# Designing a minibinder against a DUF6096 family protein

The target is a DUF6096 family protein from Eubacteriales.

Target sequence: MNYTKFNVGEKELKLRLDTKNTVALEKVLGTNPVNELMKCAGGQMPSFDFISATLHASLQKFEHGYTMQKVYDLMDEAIEEGKDLADFIPMLMDVFQVSGLLPKEDKDQDPKLTLVKE

Starting minibinder: SKEEKDRRAKKRLDELRDRLREVLRNPDEDAEEKLEEIFQELFLLMRYMVKNGASKKLKKEFIEVIKEAGINTDFYELILN

The predicted pose of the binder on its target:
Amino acid sequence: MNYTKFNVGEKELKLRLDTKNTVALEKVLGTNPVNELMKCAGGQMPSFDFISATLHASLQKFEHGYTMQKVYDLMDEAIEEGKDLADFIPMLMDVFQVSGLLPKEDKDQDPKLTLVKE
Amino acid sequence: SKEEKDRRAKKRLDELRDRLREVLRNPDEDAEEKLEEIFQELFLLMRYMVKNGASKKLKKEFIEVIKEAGINTDFYELILN
Repeated sequence: MNYTKFNVGEKELKLRLDTKNTVALEKVLGTNPVNELMKCAGGQMPSFDFISATLHASLQKFEHGYTMQKVYDLMDEAIEEGKDLADFIPMLMDVFQVSGLLPKEDKDQDPKLTLVKE
Repeated sequence: SKEEKDRRAKKRLDELRDRLREVLRNPDEDAEEKLEEIFQELFLLMRYMVKNGASKKLKKEFIEVIKEAGINTDFYELILN
């Protein structure tokens, strides 16, 4: 599967970071998006700024009309349905995987990843 | 199989725990960088565990390693539960 599904209400949205939108996301964040996610490795909770910007960038390839404001509205709807960080973060990790920013899991090998090149 | 994936994750967790303990026992000028690498590998191991439906026992062992690392467990407990 070359995208991540994100369900909110009756909507089934397709998420993927293509190159154009990955670059745009890097500019918004001021750093590699994977590096932002990896700050959580040290116990920091991710910011909603990071989550919303990443979700916005991930919608652009397959969906239409998602401005940042509509992304905020979408997230508000998701939160009203009971979603929280436990739903958003695994979703975004899957987006990074299907988009080639994180290595795919190899079921027959060690669960080890080679990450960031400075 | 799920049992094999648990075994692989357990092996990796034990390797990371051993590396962590070595750094903490014998800190050198690269200790901060080494810890950062271990933390990133633990984070990615968590992803593997979530995707493959890791056992309750393994999740508890993982949280124990997070505690040994001095990392606040709230984020990891949120994701793994």

Every structure and binding outcome here comes from prediction, and none has been measured.

## 1. I71M

Does I71M compromise predicted binding relative to the starting design? Yes, it does. The binder's Ile71 sits in a loop and rests against the target's Gly42, whereas the methionine design cannot be placed reliably on the target. Glycine leaves its backbone exposed, and a compact, branched side chain may cover it better than a long, flexible one. The starting sequence remains the working design.

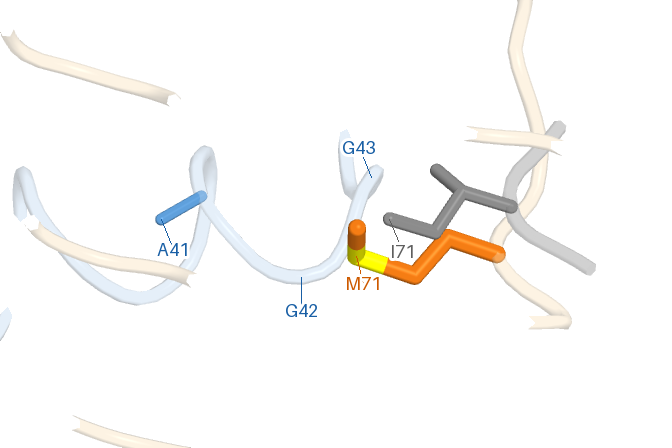
I71M near target Ala41, Gly42 and Gly43, with the old side chain gray, the new one orange and the target's residues blue. These views use one predicted model apiece and draw its polar contacts as dashes; some don't hold up in repeat predictions, and the text doesn't count them.

## 2. Y48R

What does Y48R do to predicted affinity? It leaves it about the same. On the binder's helix 2, Tyr48 only grazes target Glu105 and Pro111. Arginine forms a salt bridge with target Asp106, but the cost of drawing both charges out of water may cancel the benefit. Tyr48 stays.

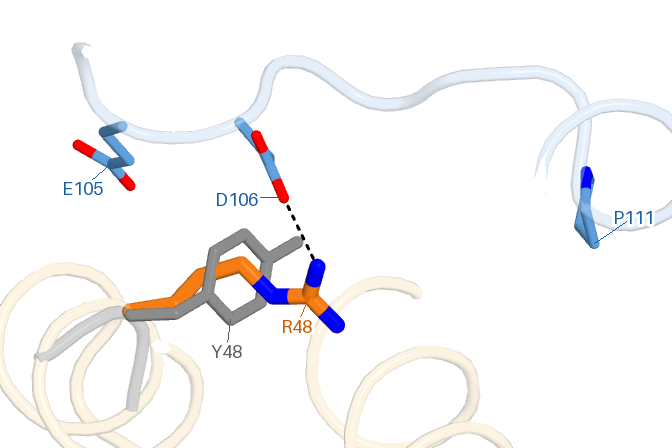
Y48R with target Glu105, Asp106 and Pro111.

## 3. F39L

Does F39L favour or disfavour binding in the model? Neither, it seems. Phe39, on binder helix 2, lies against target Ala41, which the smaller leucine scarcely reaches. This suggests that the ring's contact contributes little. The mutation is not kept.

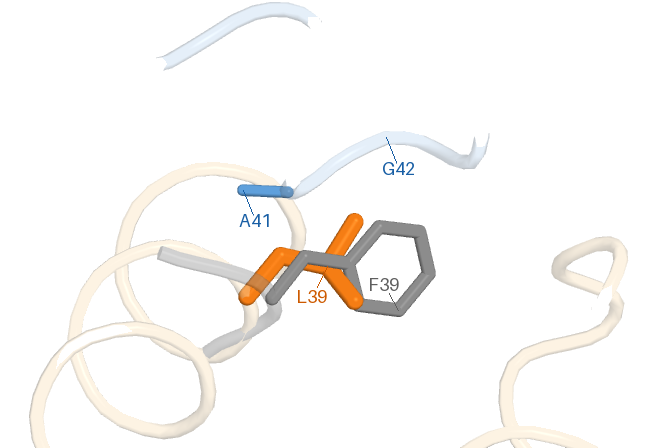
F39L beside target Ala41 and Gly42.

## 4. F39Y

Is the F39Y design predicted to be the better binder? No, it is comparable. Tyrosine meets target Ala41 just as phenylalanine does, and its hydroxyl finds no partner. A new salt bridge between binder Arg47 and target Glu105 brings no evident gain, so Phe39 stays.

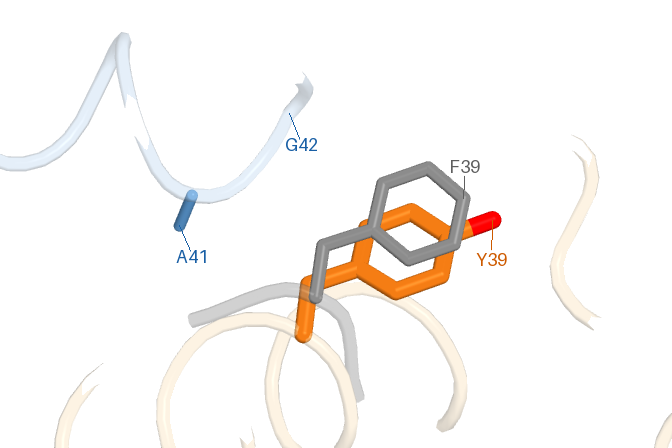
F39Y beside target Ala41 and Gly42.

## 5. I71T

Does I71T compromise predicted binding relative to the working design? Yes, severely. With threonine replacing the loop isoleucine that covers target Gly42, no dependable bound arrangement emerges. Threonine is branched but smaller and polar, while methionine is hydrophobic but unbranched, so the site probably needs both isoleucine's shape and its nonpolar bulk. Ile71 stays.

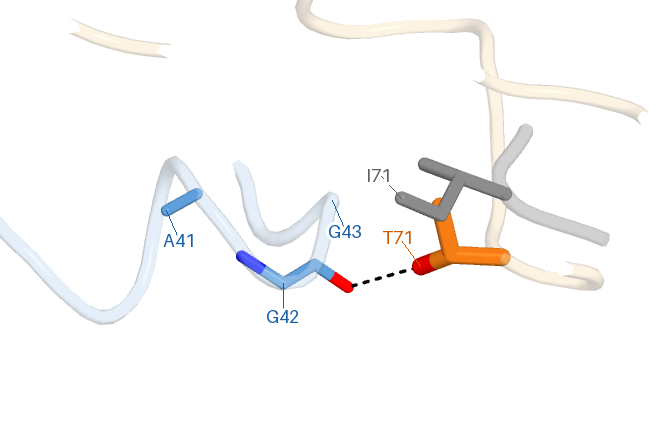
I71T near target Ala41, Gly42 and Gly43.

## 6. L44M

What does L44M do to modelled affinity? It leaves it essentially unchanged. Leu44, on binder helix 2, leans on target Met38, while methionine only brushes Met38 and Pro103. Neither aliphatic side chain appears to get much from this position, and the mutation is set aside.

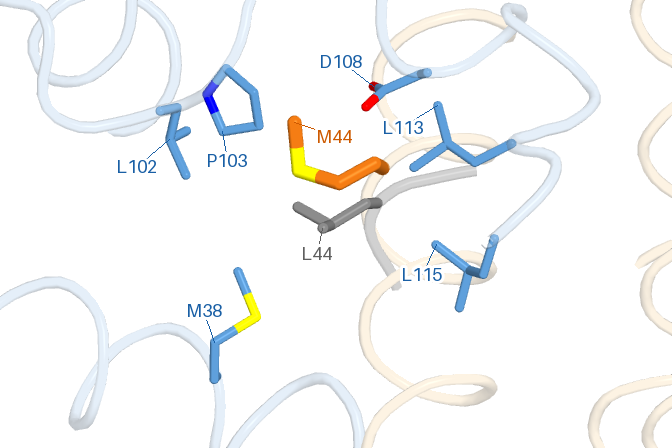
L44M with target residues including Met38, Leu102 and Pro103.

## 7. R47Y

Does R47Y favour or disfavour predicted binding? It favours it greatly. Arg47, on binder helix 2, touches target Met93 and Leu102 and hydrogen-bonds to the backbone of Pro103. Tyrosine instead lies along a target helix, against Pro90, Met93, Asp94 and Gln97, and hydrogen-bonds to Asp94. A broad ring with a polar tip plausibly suits this partly nonpolar, partly polar surface.

Next door, binder Tyr48 gains contact with target Lys104 and hydrogen bonds to the backbone of Pro103 and Glu105. R47Y enters the working design.

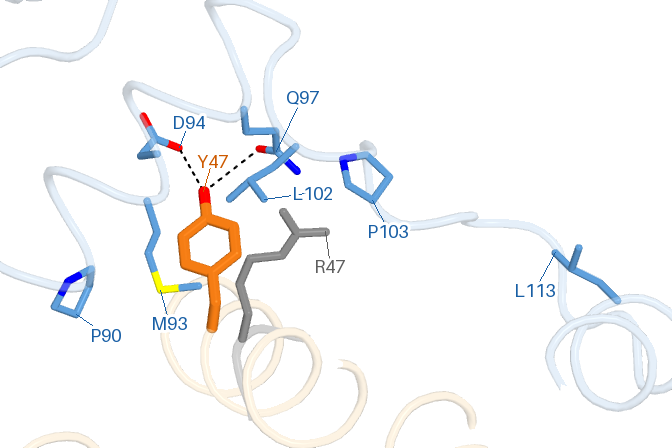
R47Y with target residues including Pro90, Met93, Asp94 and Gln97.

## 8. L44Y

Is the L44Y design predicted to be the better binder? Yes, it is. In the working design, binder Leu44 now rests on target Leu102. Tyrosine hydrogen-bonds to target Gln97 and the backbone of Pro103, and settles against Pro111, Lys112 and Leu113 in the target's C-terminal loop. Its ring and hydroxyl may secure that loop in a way leucine and methionine cannot.

Binder Tyr48 loses the contacts it has just gained, while binder Lys5 and Lys11 form salt bridges with target Glu105 and Asp110, respectively. L44Y is carried forward with R47Y.

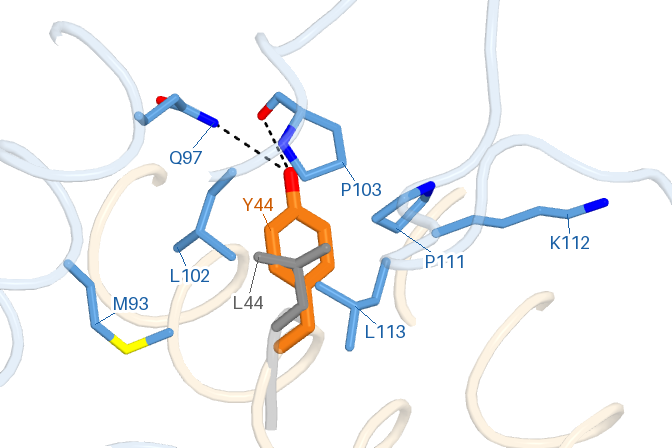
L44Y with target residues including Gln97, Pro103, Pro111, Lys112 and Leu113.

## 9. Y47I

Does Y47I compromise predicted binding? Yes, by a wide margin. Binder Tyr47 covers target Met93 and now hydrogen-bonds to both Asp94 and Gln97. Isoleucine touches target Pro90 and Met93 but cannot make those bonds, and some links between binder helix 1 and the target's C-terminal loop also disappear. Hydrophobic contact alone seems insufficient here, so Tyr47 stays.

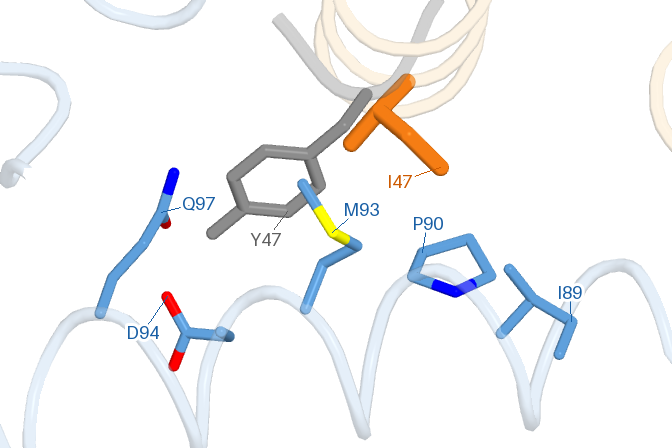
Y47I facing target Pro90, Met93, Asp94 and Gln97.

## 10. L78K

What does L78K do to computed affinity? It makes no clear difference. Leu78, on binder helix 4, contacts target Leu85, whereas lysine forms a salt bridge with neighbouring Asp84. Contacts also shift elsewhere, and the overall exchange appears roughly even. Leu78 is retained.

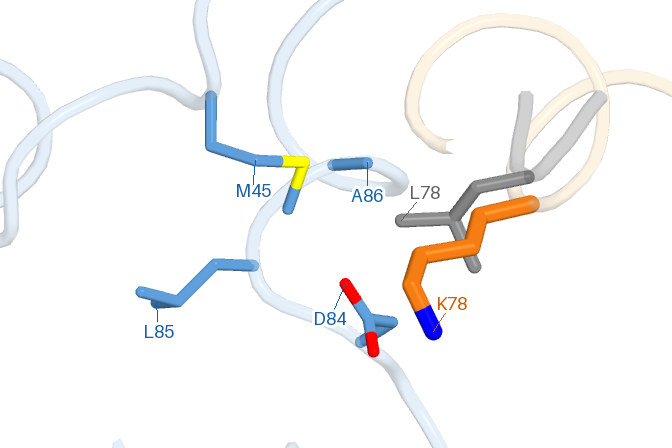
L78K near target Asp84, Leu85 and Ala86.

## 11. R12Y

Does R12Y favour or disfavour binding in the model? It strongly disfavours it. Arg12, on binder helix 1, lies against target Pro111 and Lys112 and hydrogen-bonds to the Pro111 backbone. Tyrosine keeps the packing and removes a positive charge near Lys112, but loses the hydrogen bond. The salt bridge from binder Lys5 to target Glu105 also goes. Arginine probably helps position the target's loop, a role worth more than any repulsion it causes, and it stays.

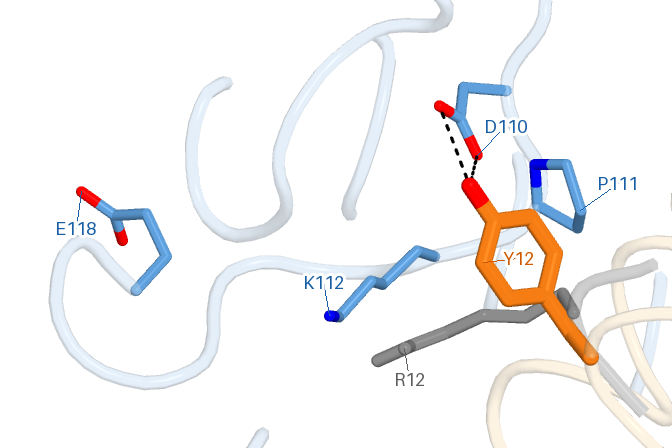
R12Y with target Asp110, Pro111, Lys112 and Glu118.

## 12. F43E

Is the F43E design predicted to be the better binder? No, it is far worse. Phe43, on binder helix 2, nestles among target Leu37, Met38, Cys40, Ala41 and Met93. With glutamate, the binder has no convincing placement. The likely reason is that a large nonpolar ring is lost and a charge would face a hydrophobic patch with nothing to pair with. Phe43 stays.

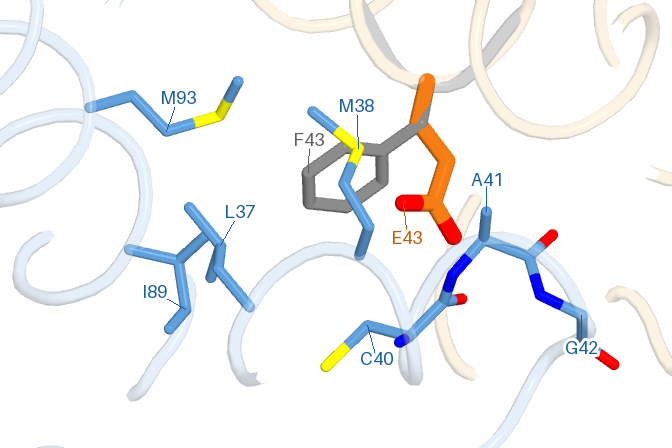
F43E laid onto the earlier design's pose, among target residues including Leu37, Met38, Cys40, Ala41 and Met93.

## 13. F75L

Does F75L compromise predicted binding? No, it improves it. Phe75, on binder helix 4, touches target Cys40, Met45, Pro46 and Ile89. Leucine holds on to Cys40, Met45 and Pro46 and exchanges Ile89 for Leu85, which binder Ile79 stops touching. A smaller hydrophobic side chain may fit more comfortably, though such similar contacts do not settle the reason. F75L joins the working design.

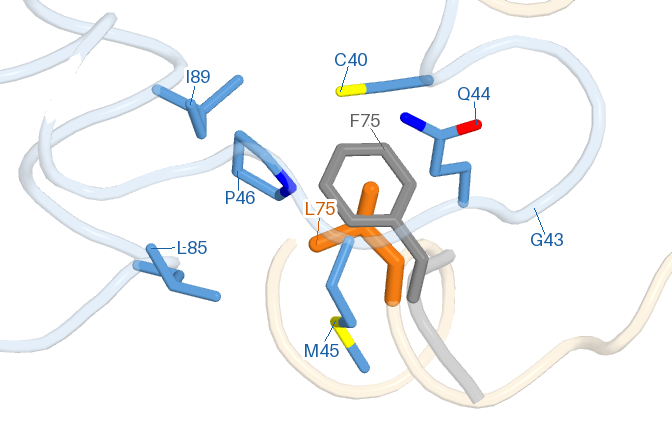
F75L with target Cys40, Met45, Pro46, Leu85 and Ile89.

## 14. Q40M

What does Q40M do to expected affinity? It leaves it much as it is. Gln40, on binder helix 2, touches target Met38, and methionine extends that contact to Leu37 and Leu113. Binder Phe43 meanwhile trades target Met38 for Ile89, so packing may be redistributed more than improved. Gln40 stays.

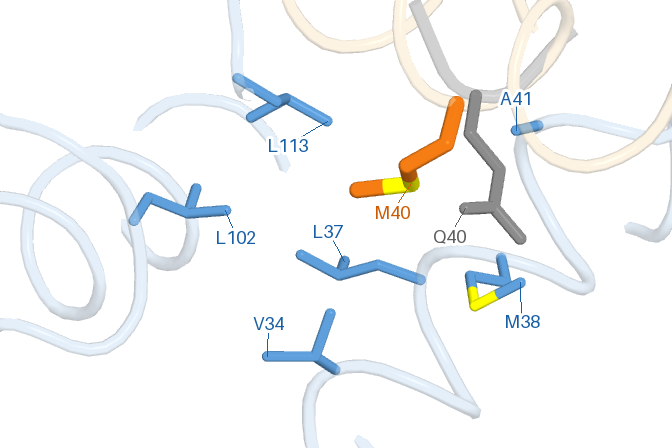
Q40M with target residues including Leu37, Met38 and Leu113.

## 15. I79Y

Does I79Y favour or disfavour predicted binding? It disfavours it. Ile79, on binder helix 4, sits against target Ile89 and Pro90. Tyrosine keeps Ile89 but exchanges Pro90 for Leu85, and binder Leu75 loses touch with target Cys40 and Pro46. The larger ring may push this helix out of its close fit. Ile79 stays.

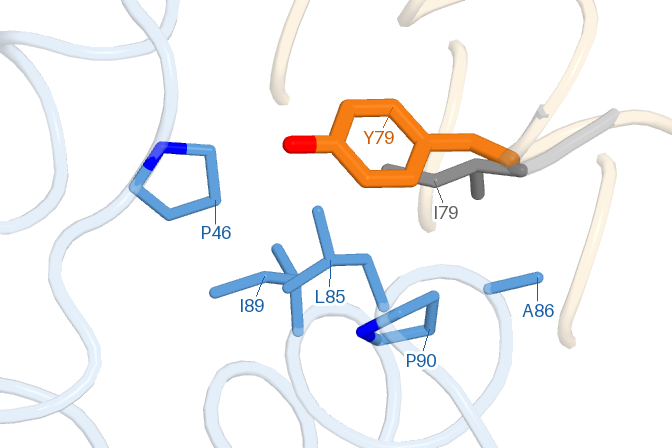
I79Y near target Pro46, Leu85, Ile89 and Pro90.

## 16. K51R

Is the K51R design predicted to be the better binder? No, the two are comparable. Lys51, on binder helix 2, forms salt bridges with target Asp94 and Glu105 and a hydrogen bond with Gln97. Arginine keeps the bridges, although both it and binder Tyr44 lack the bond to Gln97. Positive charge may matter more here than exact shape. Lys51 is retained.

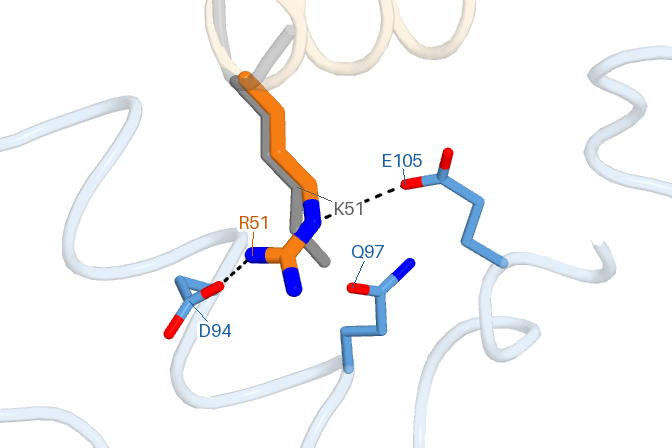
K51R with target Asp94, Gln97 and Glu105.

## 17. E41L

Does E41L compromise predicted binding? Yes, it does. Glu41, on binder helix 2, touches target Leu113 and hydrogen-bonds to the backbone of Leu113 and Thr114, despite lying near negatively charged Glu118. Leucine only skims Leu113, and the salt bridges from binder Lys5 and Lys11 disappear too. A polar hold on the loop's backbone seems to outweigh the nearby like charge, and Glu41 stays.

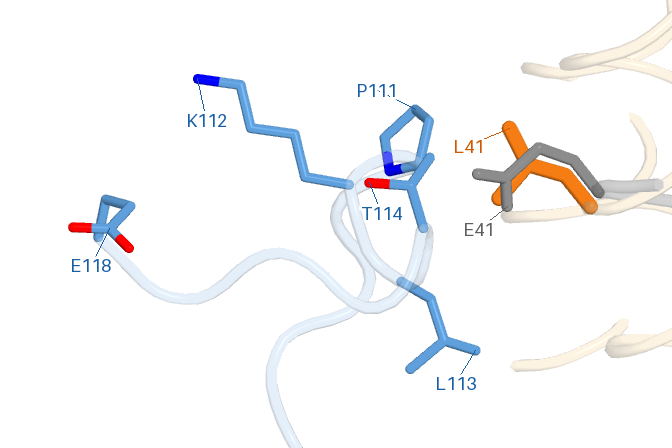
E41L near target Leu113, Thr114 and Glu118.

## The final design

The best design carries R47Y, L44Y and F75L, and is predicted to bind far better than the starting one, with a confidently modelled interface.

Final sequence: SKEEKDRRAKKRLDELRDRLREVLRNPDEDAEEKLEEIFQELFYLMYYMVKNGASKKLKKEFIEVIKEAGINTDLYELILN

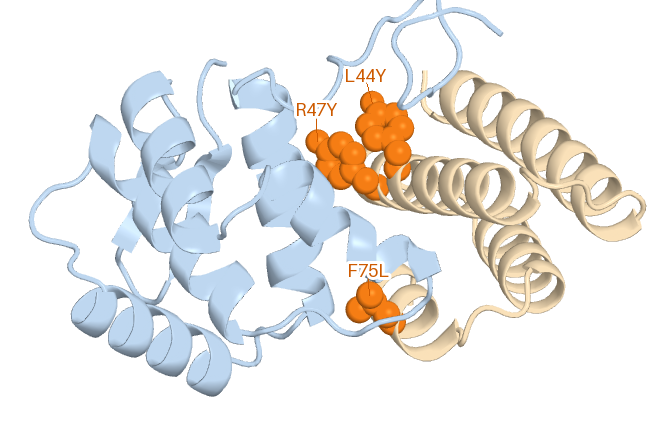
The whole final complex, with the target pale blue, the binder pale orange and side chains that differ from the start as orange spheres.

## What this target wants from a binder

The predictions favour a closely fitted hydrophobic core. On the binder, that means Phe43 in the patch around target Leu37 and Met93, Ile71 over target Gly42, and medium-sized aliphatic side chains at positions 75 and 79.

Beside this core, they favour tyrosines at binder positions 44 and 47, which combine packing with hydrogen bonds around target Asp94, Gln97 and Pro103. They also favour keeping binder Arg12 and Glu41, which bond to the backbone of the target's C-terminal loop. Binder positions 39, 40, 48 and 78 tolerate the mutations tried, and position 51 accepts lysine or arginine.

The predictions argue against a negative charge at binder position 43, methionine or threonine at 71, aromatic bulk at 75 or 79, and replacements that give up the hydrogen bonds at 12, 41 or 47.